The target is an MGMT family protein from Thermoprotei. The binder, an antibody Fv, is modelled against a site made of a helix, a strand and nearby loops. All structures and binding outcomes here come from computational prediction rather than experiment.

Target sequence: MAEIIYALVQLIPLGFVTTYGEIAKVLGLSPRYVGKVLSTNRKPIVIPCHRVIMSNRDIGSYTINERKSRYFKRRLLELENVKFTSKGKVSKECIIKLFDVFGG

Starting Fv: VH: QVQLQESGPGLVAPSQSLSITCTVSGFSDTYNFFNWVRQPPGKGLEWLGMIFFFGNTAYNSALKSRLSISKDNSKSQVFLKMNSLHTDDTARYYCARTDIEGRWYWGQGTTLTVSS VL: DIVLTQSPASLSASVGETVTITCRASGNVNSDVAWYQQKQGKSPQLLVYSADSLADGVPSRFSGSGSGTQYSLKINSLQPEDFGSYYCQHENGLSVTFGGGTKLEIK

Here is the predicted structure of the unmutated complex.
Amino acid sequence: MAEIIYALVQLIPLGFVTTYGEIAKVLGLSPRYVGKVLSTNRKPIVIPCHRVIMSNRDIGSYTINERKSRYFKRRLLELENVKFTSKGKVSKECIIKLFDVFGG
Amino acid sequence: QVQLQESGPGLVAPSQSLSITCTVSGFSDTYNFFNWVRQPPGKGLEWLGMIFFFGNTAYNSALKSRLSISKDNSKSQVFLKMNSLHTDDTARYYCARTDIEGRWYWGQGTTLTVSS
Amino acid sequence: DIVLTQSPASLSASVGETVTITCRASGNVNSDVAWYQQKQGKSPQLLVYSADSLADGVPSRFSGSGSGTQYSLKINSLQPEDFGSYYCQHENGLSVTFGGGTKLEIK
């Protein structure tokens, strides 16, 4: 199951993000379980779990080298040209609705 | 822990180019960012640019046309180059490492004097 | 681009006094504000990061506060070693900005 989540995350293009809920809908899982699996990612950046955010467009937590850093997640997204609003939320145009693409 | 030491030419004539090397030792993390900052005598801090662990760079827009930041991972060195120097570029030049939590760790700085 | 306006530009105070230095951002910086102390001839030293988190080894008489566009560094009961220059800093996107600095001098 973890490998399927990682495979789906790798389809998110540079400059875009999706939500834990969208991955969960596509795979028939809970968003909490998706978040748990992504937090254990041992190949950060190569498997771009930083491109998965909360449904309210807050970037949420990010784990790298077993440490949490919202700072690092934000820097990675900014390097990828993900846009942010003045309230610090990810801009809606950068969010991919995976269920609309792959669900039915 | 991680230590940074800047080295540069000290004195340079106007219109010449500057090259400063930041030597980094005591690595503890692979996901470091490096920044360059200068401080003219008696004045405040001015950010020059940064280099990310993938090698991407960003620069102060007012200085971008004259600046180049690069690194050599095999030698643990970060480089600042600045072209077309003038006397206003006289300053102390710092490199700084930013850790995964966004904290900055500064080198001691090296002084550049631009004078004919 | 975010501009940080630091005030006052200079400040005279006596040992034992309490002082506050302010940093106003031209837009919401979301508490991504750091404070540095710089003594004459030395490199800047981190005091506070993330607006209110005290860096390791920094005395508890230093504190940061603020949100949105307004941030402050407070120094309670000034000691002789606290005189020097203070800078606020913000990182946003692919840029970094410093405030203009505050020189804290002995009265």

Numbering runs sequentially along each chain. Binder residues are marked VH or VL, and unmarked residues are the target's, whose site includes helical Tyr71, Phe72, Arg75 and Leu79 and the strand residues Ile64 and Arg67. Each candidate is compared with the parent, the best design so far.

What happens with VH Ile100→Gln and VH Gly102→Leu, both in CDR-H3?

Prediction: The pair is deleterious. In the parent, VH Ile100 packs against Ile64 and Phe72 and makes a backbone hydrogen bond to Ser69, while VH Gly102 grazes Tyr71. The candidate has no reliable pose. Either polarity on a hydrophobic patch or bulk replacing glycine could be responsible.

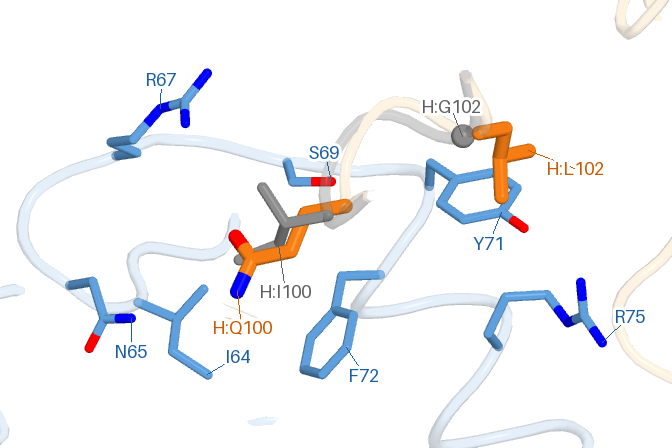
VH Ile100→Gln and VH Gly102→Leu on the parent's pose near Ile64, Tyr71 and Phe72, with old side chains gray, new ones orange and target residues blue. Only one of the repeated predictions is pictured each time, with dashes for its possible hydrogen bonds; the description keeps to bonds found in a majority of the models.

How do VH Glu101→Lys in CDR-H3 and VL Asn28→Ser in CDR-L1 fare?

Prediction: They score below the parent, and the binding mode becomes uncertain. Both original residues make only light contact, VH Glu101 with Arg67, Ser69 and Tyr71, and VL Asn28 with Ser86. Lysine might be repelled by Arg67.

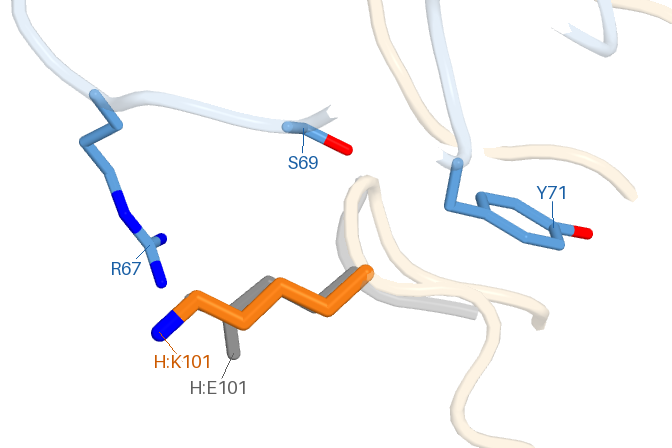
VH Glu101→Lys on the parent's pose, beside Arg67, Ser69 and Tyr71.

What about VH Phe52→Leu in CDR-H2 with VH Gly102→Thr?

Prediction: This candidate comes out behind. It shrinks a side chain lying against Arg75 and Leu79, enlarges one near Tyr71, and cannot be placed confidently.

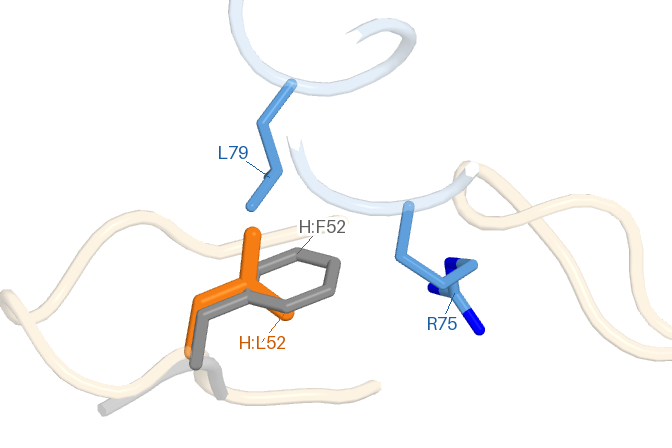
VH Phe52→Leu on the parent's pose, with Arg75 and Leu79.

And VH Phe52→Leu alone?

Prediction: It impairs binding, again leaving no dependable pose. Leucine is still hydrophobic, so the inference is that Arg75 and Leu79 favor the broad face of a ring.

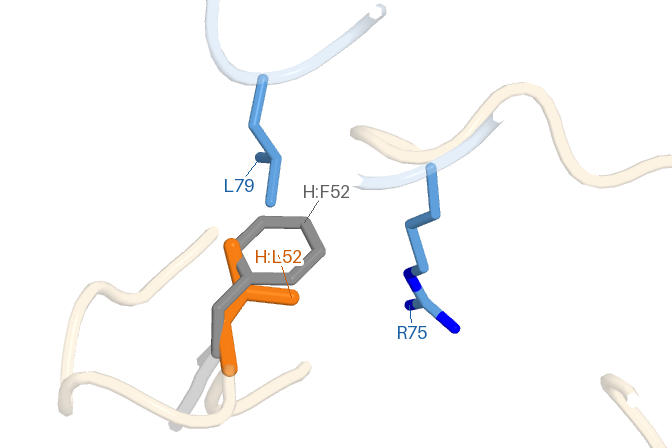
VH Phe52→Leu next to Arg75 and Leu79.

What follows from VH Tyr31→Ile in CDR-H1, plus VH Thr98→Val and VH Ile100→Phe in CDR-H3?

Prediction: The trio is beneficial and becomes the parent. VH Ile31 keeps Ile64 and Phe72 but gives up Ile45 and Asn65. VH Val98 meets Tyr71 as threonine did, without the hydroxyl. VH Phe100 trades Ile64 for packing along Arg67, Lys68 and Ser69, retaining Phe72 and the backbone bond. VH Phe52 also gains Phe72 and Leu76. Better nonpolar packing may explain the gain, though no single mutation can be credited.

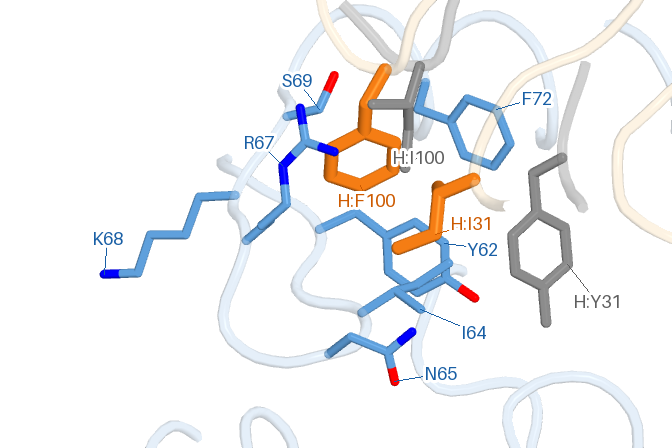
VH Ile100→Phe and VH Tyr31→Ile near Ile64, Arg67 and Phe72.

How does VH Phe100→Leu do alongside VL Glu91→Asp and VL Asn92→Tyr in CDR-L3?

Prediction: The candidate binds more weakly. VH Leu100 picks up Ile64 but no longer packs along Arg67, Lys68 and Ser69. VL Asp91 keeps a hydrogen bond to Tyr71 and adds a backbone bond with Arg75, while VL Tyr92 reaches Arg74. Lost packing elsewhere, including VH Phe52 on Arg75 and VH Phe53 on Phe72, may outweigh these additions.

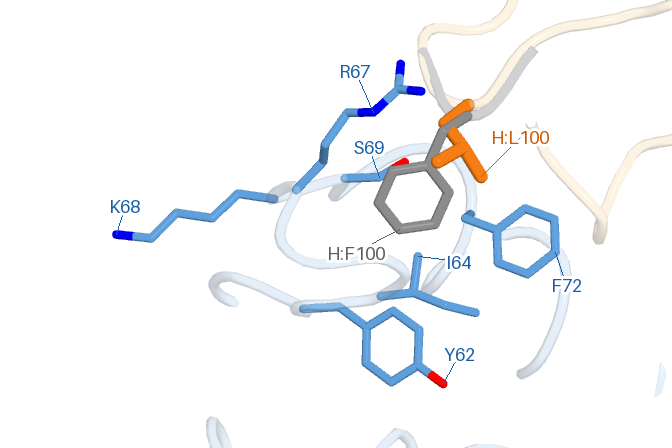
VH Phe100→Leu with Ile64, Arg67, Lys68 and Phe72.

What if VH Asp29→Leu in CDR-H1 joins VL Glu91→Asp and VL Asn92→Asp?

Prediction: The result scores far below the parent, without a credible pose. The mutations remove the salt bridge from VH Asp29 to Arg67, shorten the side chain bonded to Tyr71, and put an acid near Glu78. Any could contribute.

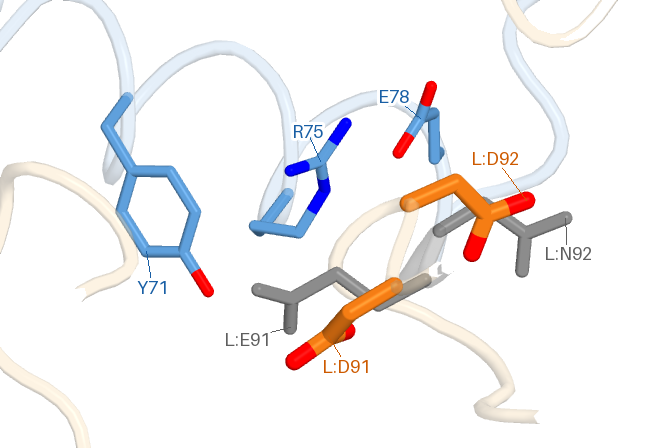
VL Glu91→Asp and VL Asn92→Asp on the parent's pose, by Tyr71, Arg75 and Glu78.

Where do VH Gly102→Glu and VL Leu94→Ala in CDR-L3 lead?

Prediction: They are strongly deleterious, and the pose is unresolved. VL Leu94 rests on Glu78 and Leu79, which alanine is probably too short to cover. Glutamate meanwhile brings bulk and charge close to Tyr71.

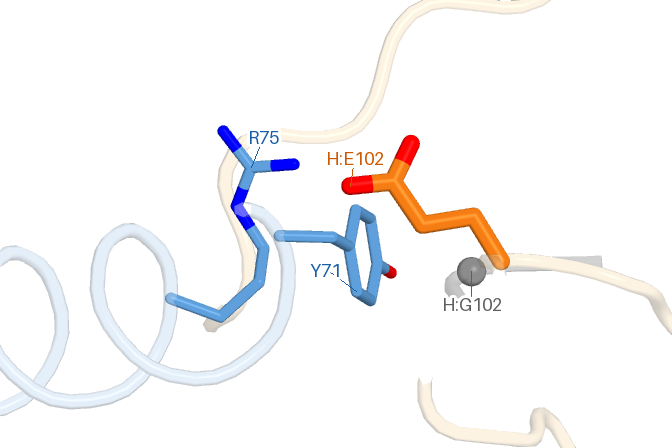
VH Gly102→Glu on the parent's pose, near Tyr71 and Arg75.

How about VH Ile31→Leu, VH Phe100→Leu and VH Gly102→Phe?

Prediction: This set comes out far behind, with no trustworthy placement. It reshapes two side chains touching Phe72 and swaps glycine for a ring. The glycine may provide necessary room or flexibility, but its replacements are never tested alone.

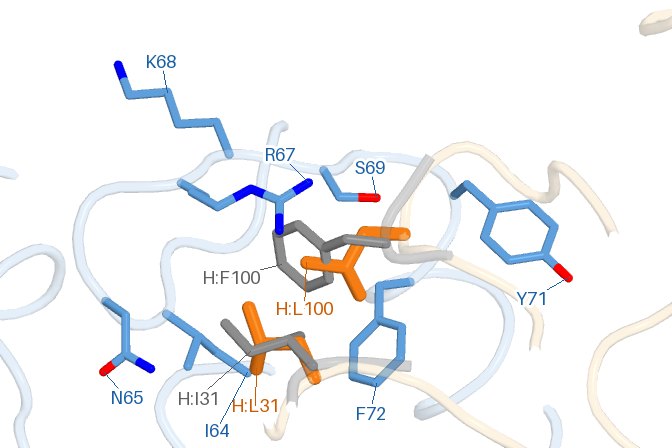
VH Phe100→Leu and VH Ile31→Leu on the parent's pose, around Ile64, Arg67 and Phe72.

What is the effect of VH Phe33→Ile in CDR-H1, VH Phe53→Lys in CDR-H2 and VH Asp99→Asn in CDR-H3?

Prediction: Binding is severely impaired, and no firm pose emerges. In the parent, VH Phe33 packs against Tyr71 and VH Phe53 against Phe72, whereas VH Asp99 only brushes Tyr71. Losing both ring-to-ring contacts is a plausible cause.

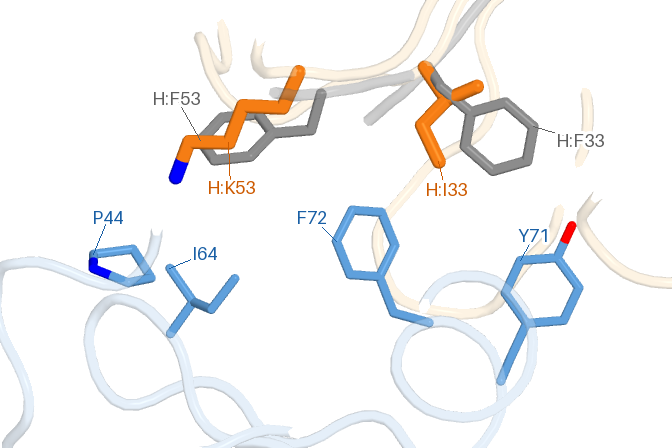
VH Phe33→Ile and VH Phe53→Lys on the parent's pose, with Tyr71 and Phe72.

What does VL Glu91→Asp do by itself?

Prediction: It is highly deleterious, leaving the pose in doubt. Glutamate both packs against Tyr71 and hydrogen-bonds to it, and aspartate is one carbon shorter. Reach probably matters, although aspartate keeps these contacts in the earlier candidate with VL Tyr92 and VH Leu100, so its effect seems to depend on context.

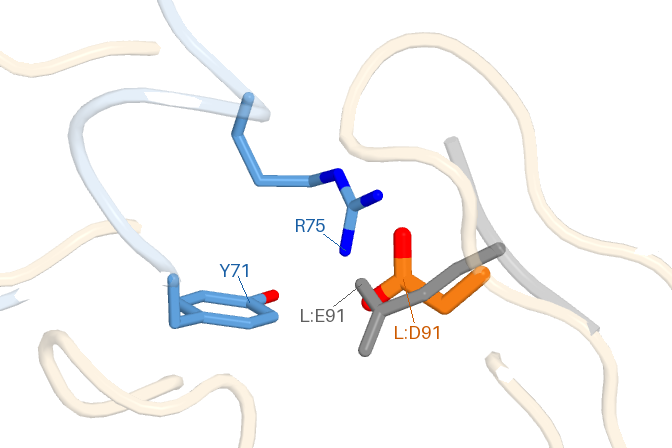
VL Glu91→Asp on the parent's pose, beside Tyr71 and Arg75.

How does CDR-H3 respond to VH Val98→Leu, VH Asp99→Met and VH Glu101→Leu?

Prediction: The candidate binds much more weakly and lacks a settled pose. Leucine might crowd Tyr71 where valine fits. The two acids touch the target only lightly, but removing them may weaken attraction to this basic region.

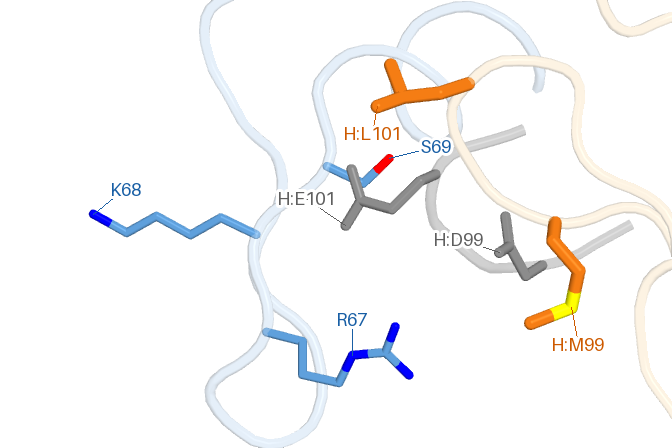
VH Glu101→Leu and VH Asp99→Met on the parent's pose, near Arg67, Lys68 and Ser69.

What about VL Asn92→Asp on its own?

Prediction: It scores far below the parent, with no convincing pose. Asparagine only skims Arg75 and Glu78, so lost contacts explain little. Since aspartate is similar in shape, repulsion from Glu78 is a reasonable guess.

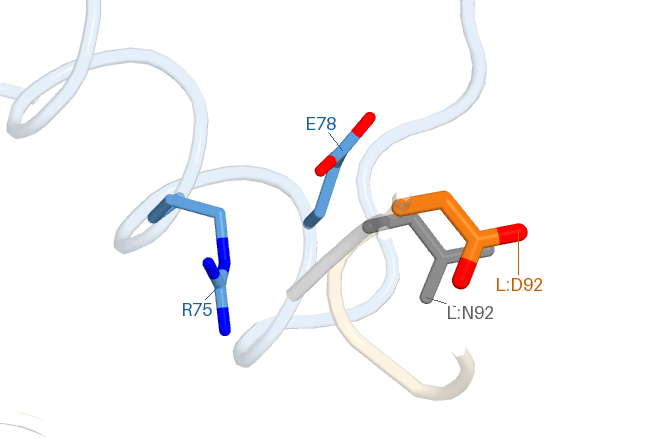
VL Asn92→Asp with Arg75 and Glu78.

How does VH Asn56→Ser in CDR-H2 compare?

Prediction: It improves binding and is carried forward. Serine scarcely reaches Leu79, against which asparagine packs. VH Phe54 now contacts Leu79 and releases Pro44, while VH Phe52 loses Phe72. Leu79 may gain a better hydrophobic partner, but the mixed contacts leave the reason unclear.

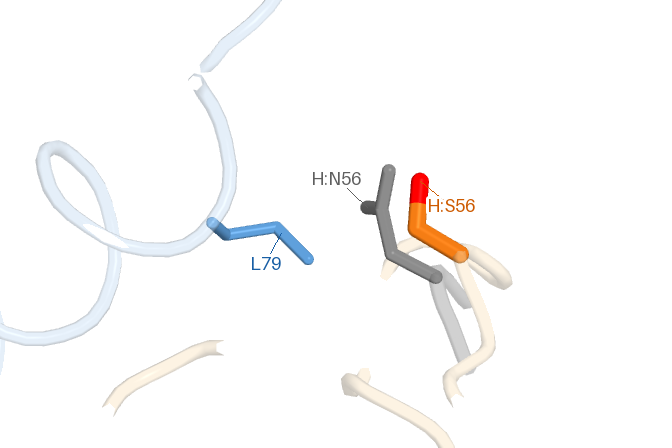
VH Asn56→Ser beside Leu79.

What comes of pairing VH Phe52→Trp with VH Phe100→Leu?

Prediction: The pair comes out ahead and becomes the parent. Here phenylalanine at VH 52 covers Leu76 and Leu79, and tryptophan extends that to Phe72 and Arg75. VH Leu100 loses Ile64 and Lys68 but keeps Arg67, Phe72 and the backbone bond to Ser69. The larger ring plausibly offsets that loss, though it is not tested separately.

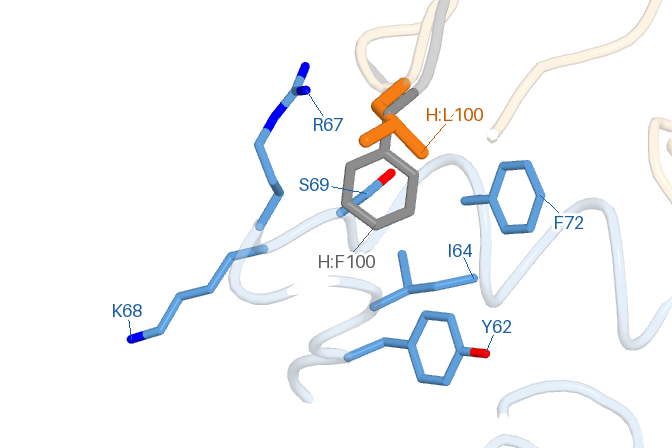
VH Phe100→Leu among Ile64, Arg67, Lys68 and Phe72.

What happens on combining VH Ser56→Arg, VH Leu100→Val and VH Glu101→Asp?

Prediction: The combination is neutral, so the parent stays. VH Arg56 packs against Leu79, and VH Asp101 forms a salt bridge with Arg67. VH Val100 loses its packing on Ser69 while keeping the backbone bond. Gains and losses may cancel.

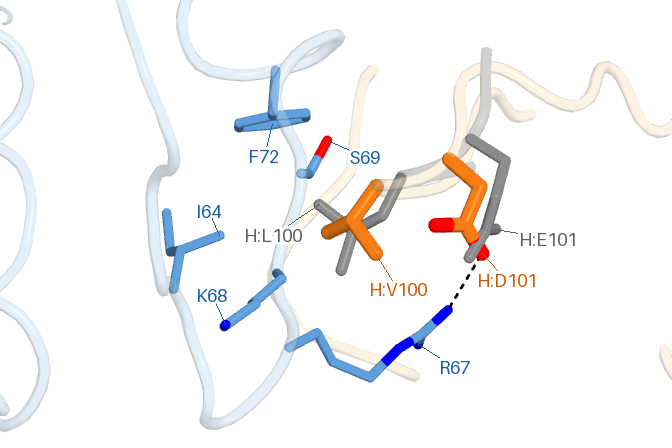
VH Leu100→Val and VH Glu101→Asp near Arg67, Ser69 and Phe72.

How do VH Leu100→Phe and VL Asn30→Tyr in CDR-L1 perform?

Prediction: They are beneficial, and both are kept. VH Phe100 adds Tyr62, Ile64 and Lys68 to leucine's contacts. Where asparagine merely grazes the target, VL Tyr30 packs against Arg74, Ser86 and Gly88 and hydrogen-bonds to the Thr85 backbone. VH Glu101 gains a salt bridge with Arg67, although VH Ile31 loses Asn65. Both rings may help by filling out the interface.

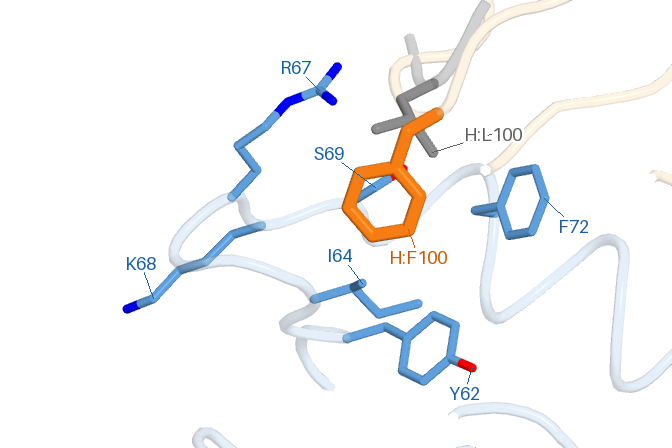
VH Leu100→Phe with Tyr62, Ile64, Lys68 and Phe72.

What does VH Trp52→Ile do?

Prediction: It greatly impairs binding. Isoleucine keeps Leu79 but loses Phe72, Arg75 and Leu76. VH Phe33 shifts from Tyr71 to Arg75, VH Phe54 loses Leu79, and VL Glu91 stops packing on Arg75. As with leucine here, an aliphatic side chain appears unable to replace the ring.

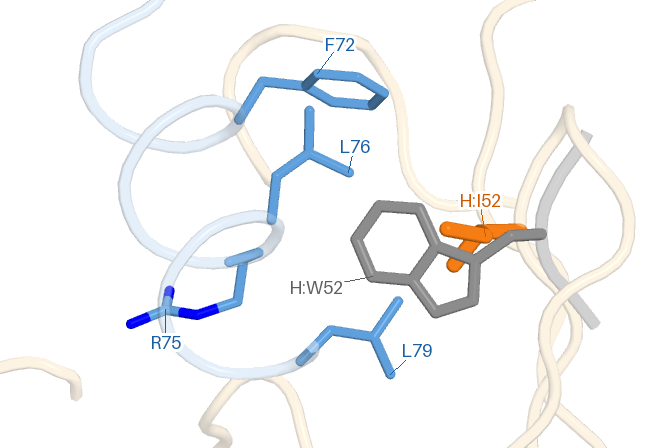
VH Trp52→Ile facing Phe72, Arg75, Leu76 and Leu79.

The best design overall carries VH Tyr31→Ile, VH Phe52→Trp, VH Asn56→Ser, VH Thr98→Val, VH Ile100→Phe and VL Asn30→Tyr. It is predicted to bind far more tightly than the starting Fv, with a confidently modelled interface.

Final Fv: VH: QVQLQESGPGLVAPSQSLSITCTVSGFSDTINFFNWVRQPPGKGLEWLGMIWFFGSTAYNSALKSRLSISKDNSKSQVFLKMNSLHTDDTARYYCARVDFEGRWYWGQGTTLTVSS VL: DIVLTQSPASLSASVGETVTITCRASGNVYSDVAWYQQKQGKSPQLLVYSADSLADGVPSRFSGSGSGTQYSLKINSLQPEDFGSYYCQHENGLSVTFGGGTKLEIK

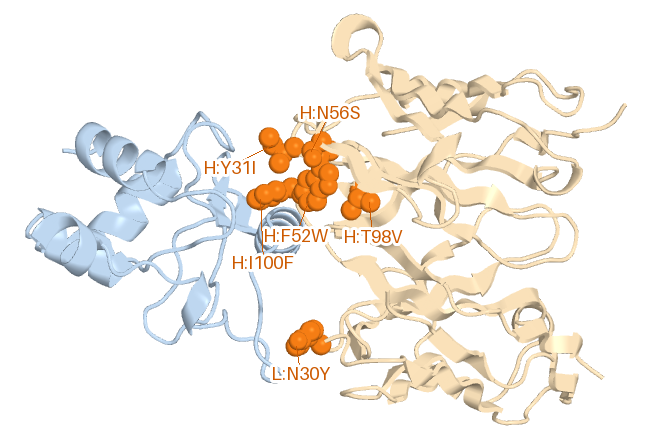
The final complex, with the target pale blue, the binder pale orange and side chains differing from the start as orange spheres.

The predictions favor aromatic coverage of the target's helix. The clearest case is VH 52, where tryptophan spans Phe72, Arg75, Leu76 and Leu79. Phenylalanines at VH 33, 53 and 54 cover Tyr71, Phe72, Ile45 and the leucines, supported by compact VH Ile31 and VH Val98 and by VL Leu94. VH 100 suits a hydrophobic residue with a backbone bond to Ser69, and phenylalanine makes the widest contact there. Tyrosine at VL 30 extends the interface to the Thr85 loop, though its benefit is only seen in combination.

Around this core, the predictions favor acids at VH 29 and 101 near Arg67, glutamate at VL 91 for Tyr71, neutral asparagine at VL 92 beside Glu78, and serine over asparagine at VH 56. They argue most directly against leucine or isoleucine at VH 52 and aspartate at VL 91 or 92. Combined mutations also suggest caution about replacing VH Gly102, shrinking VL Leu94, or putting polar side chains against Phe72.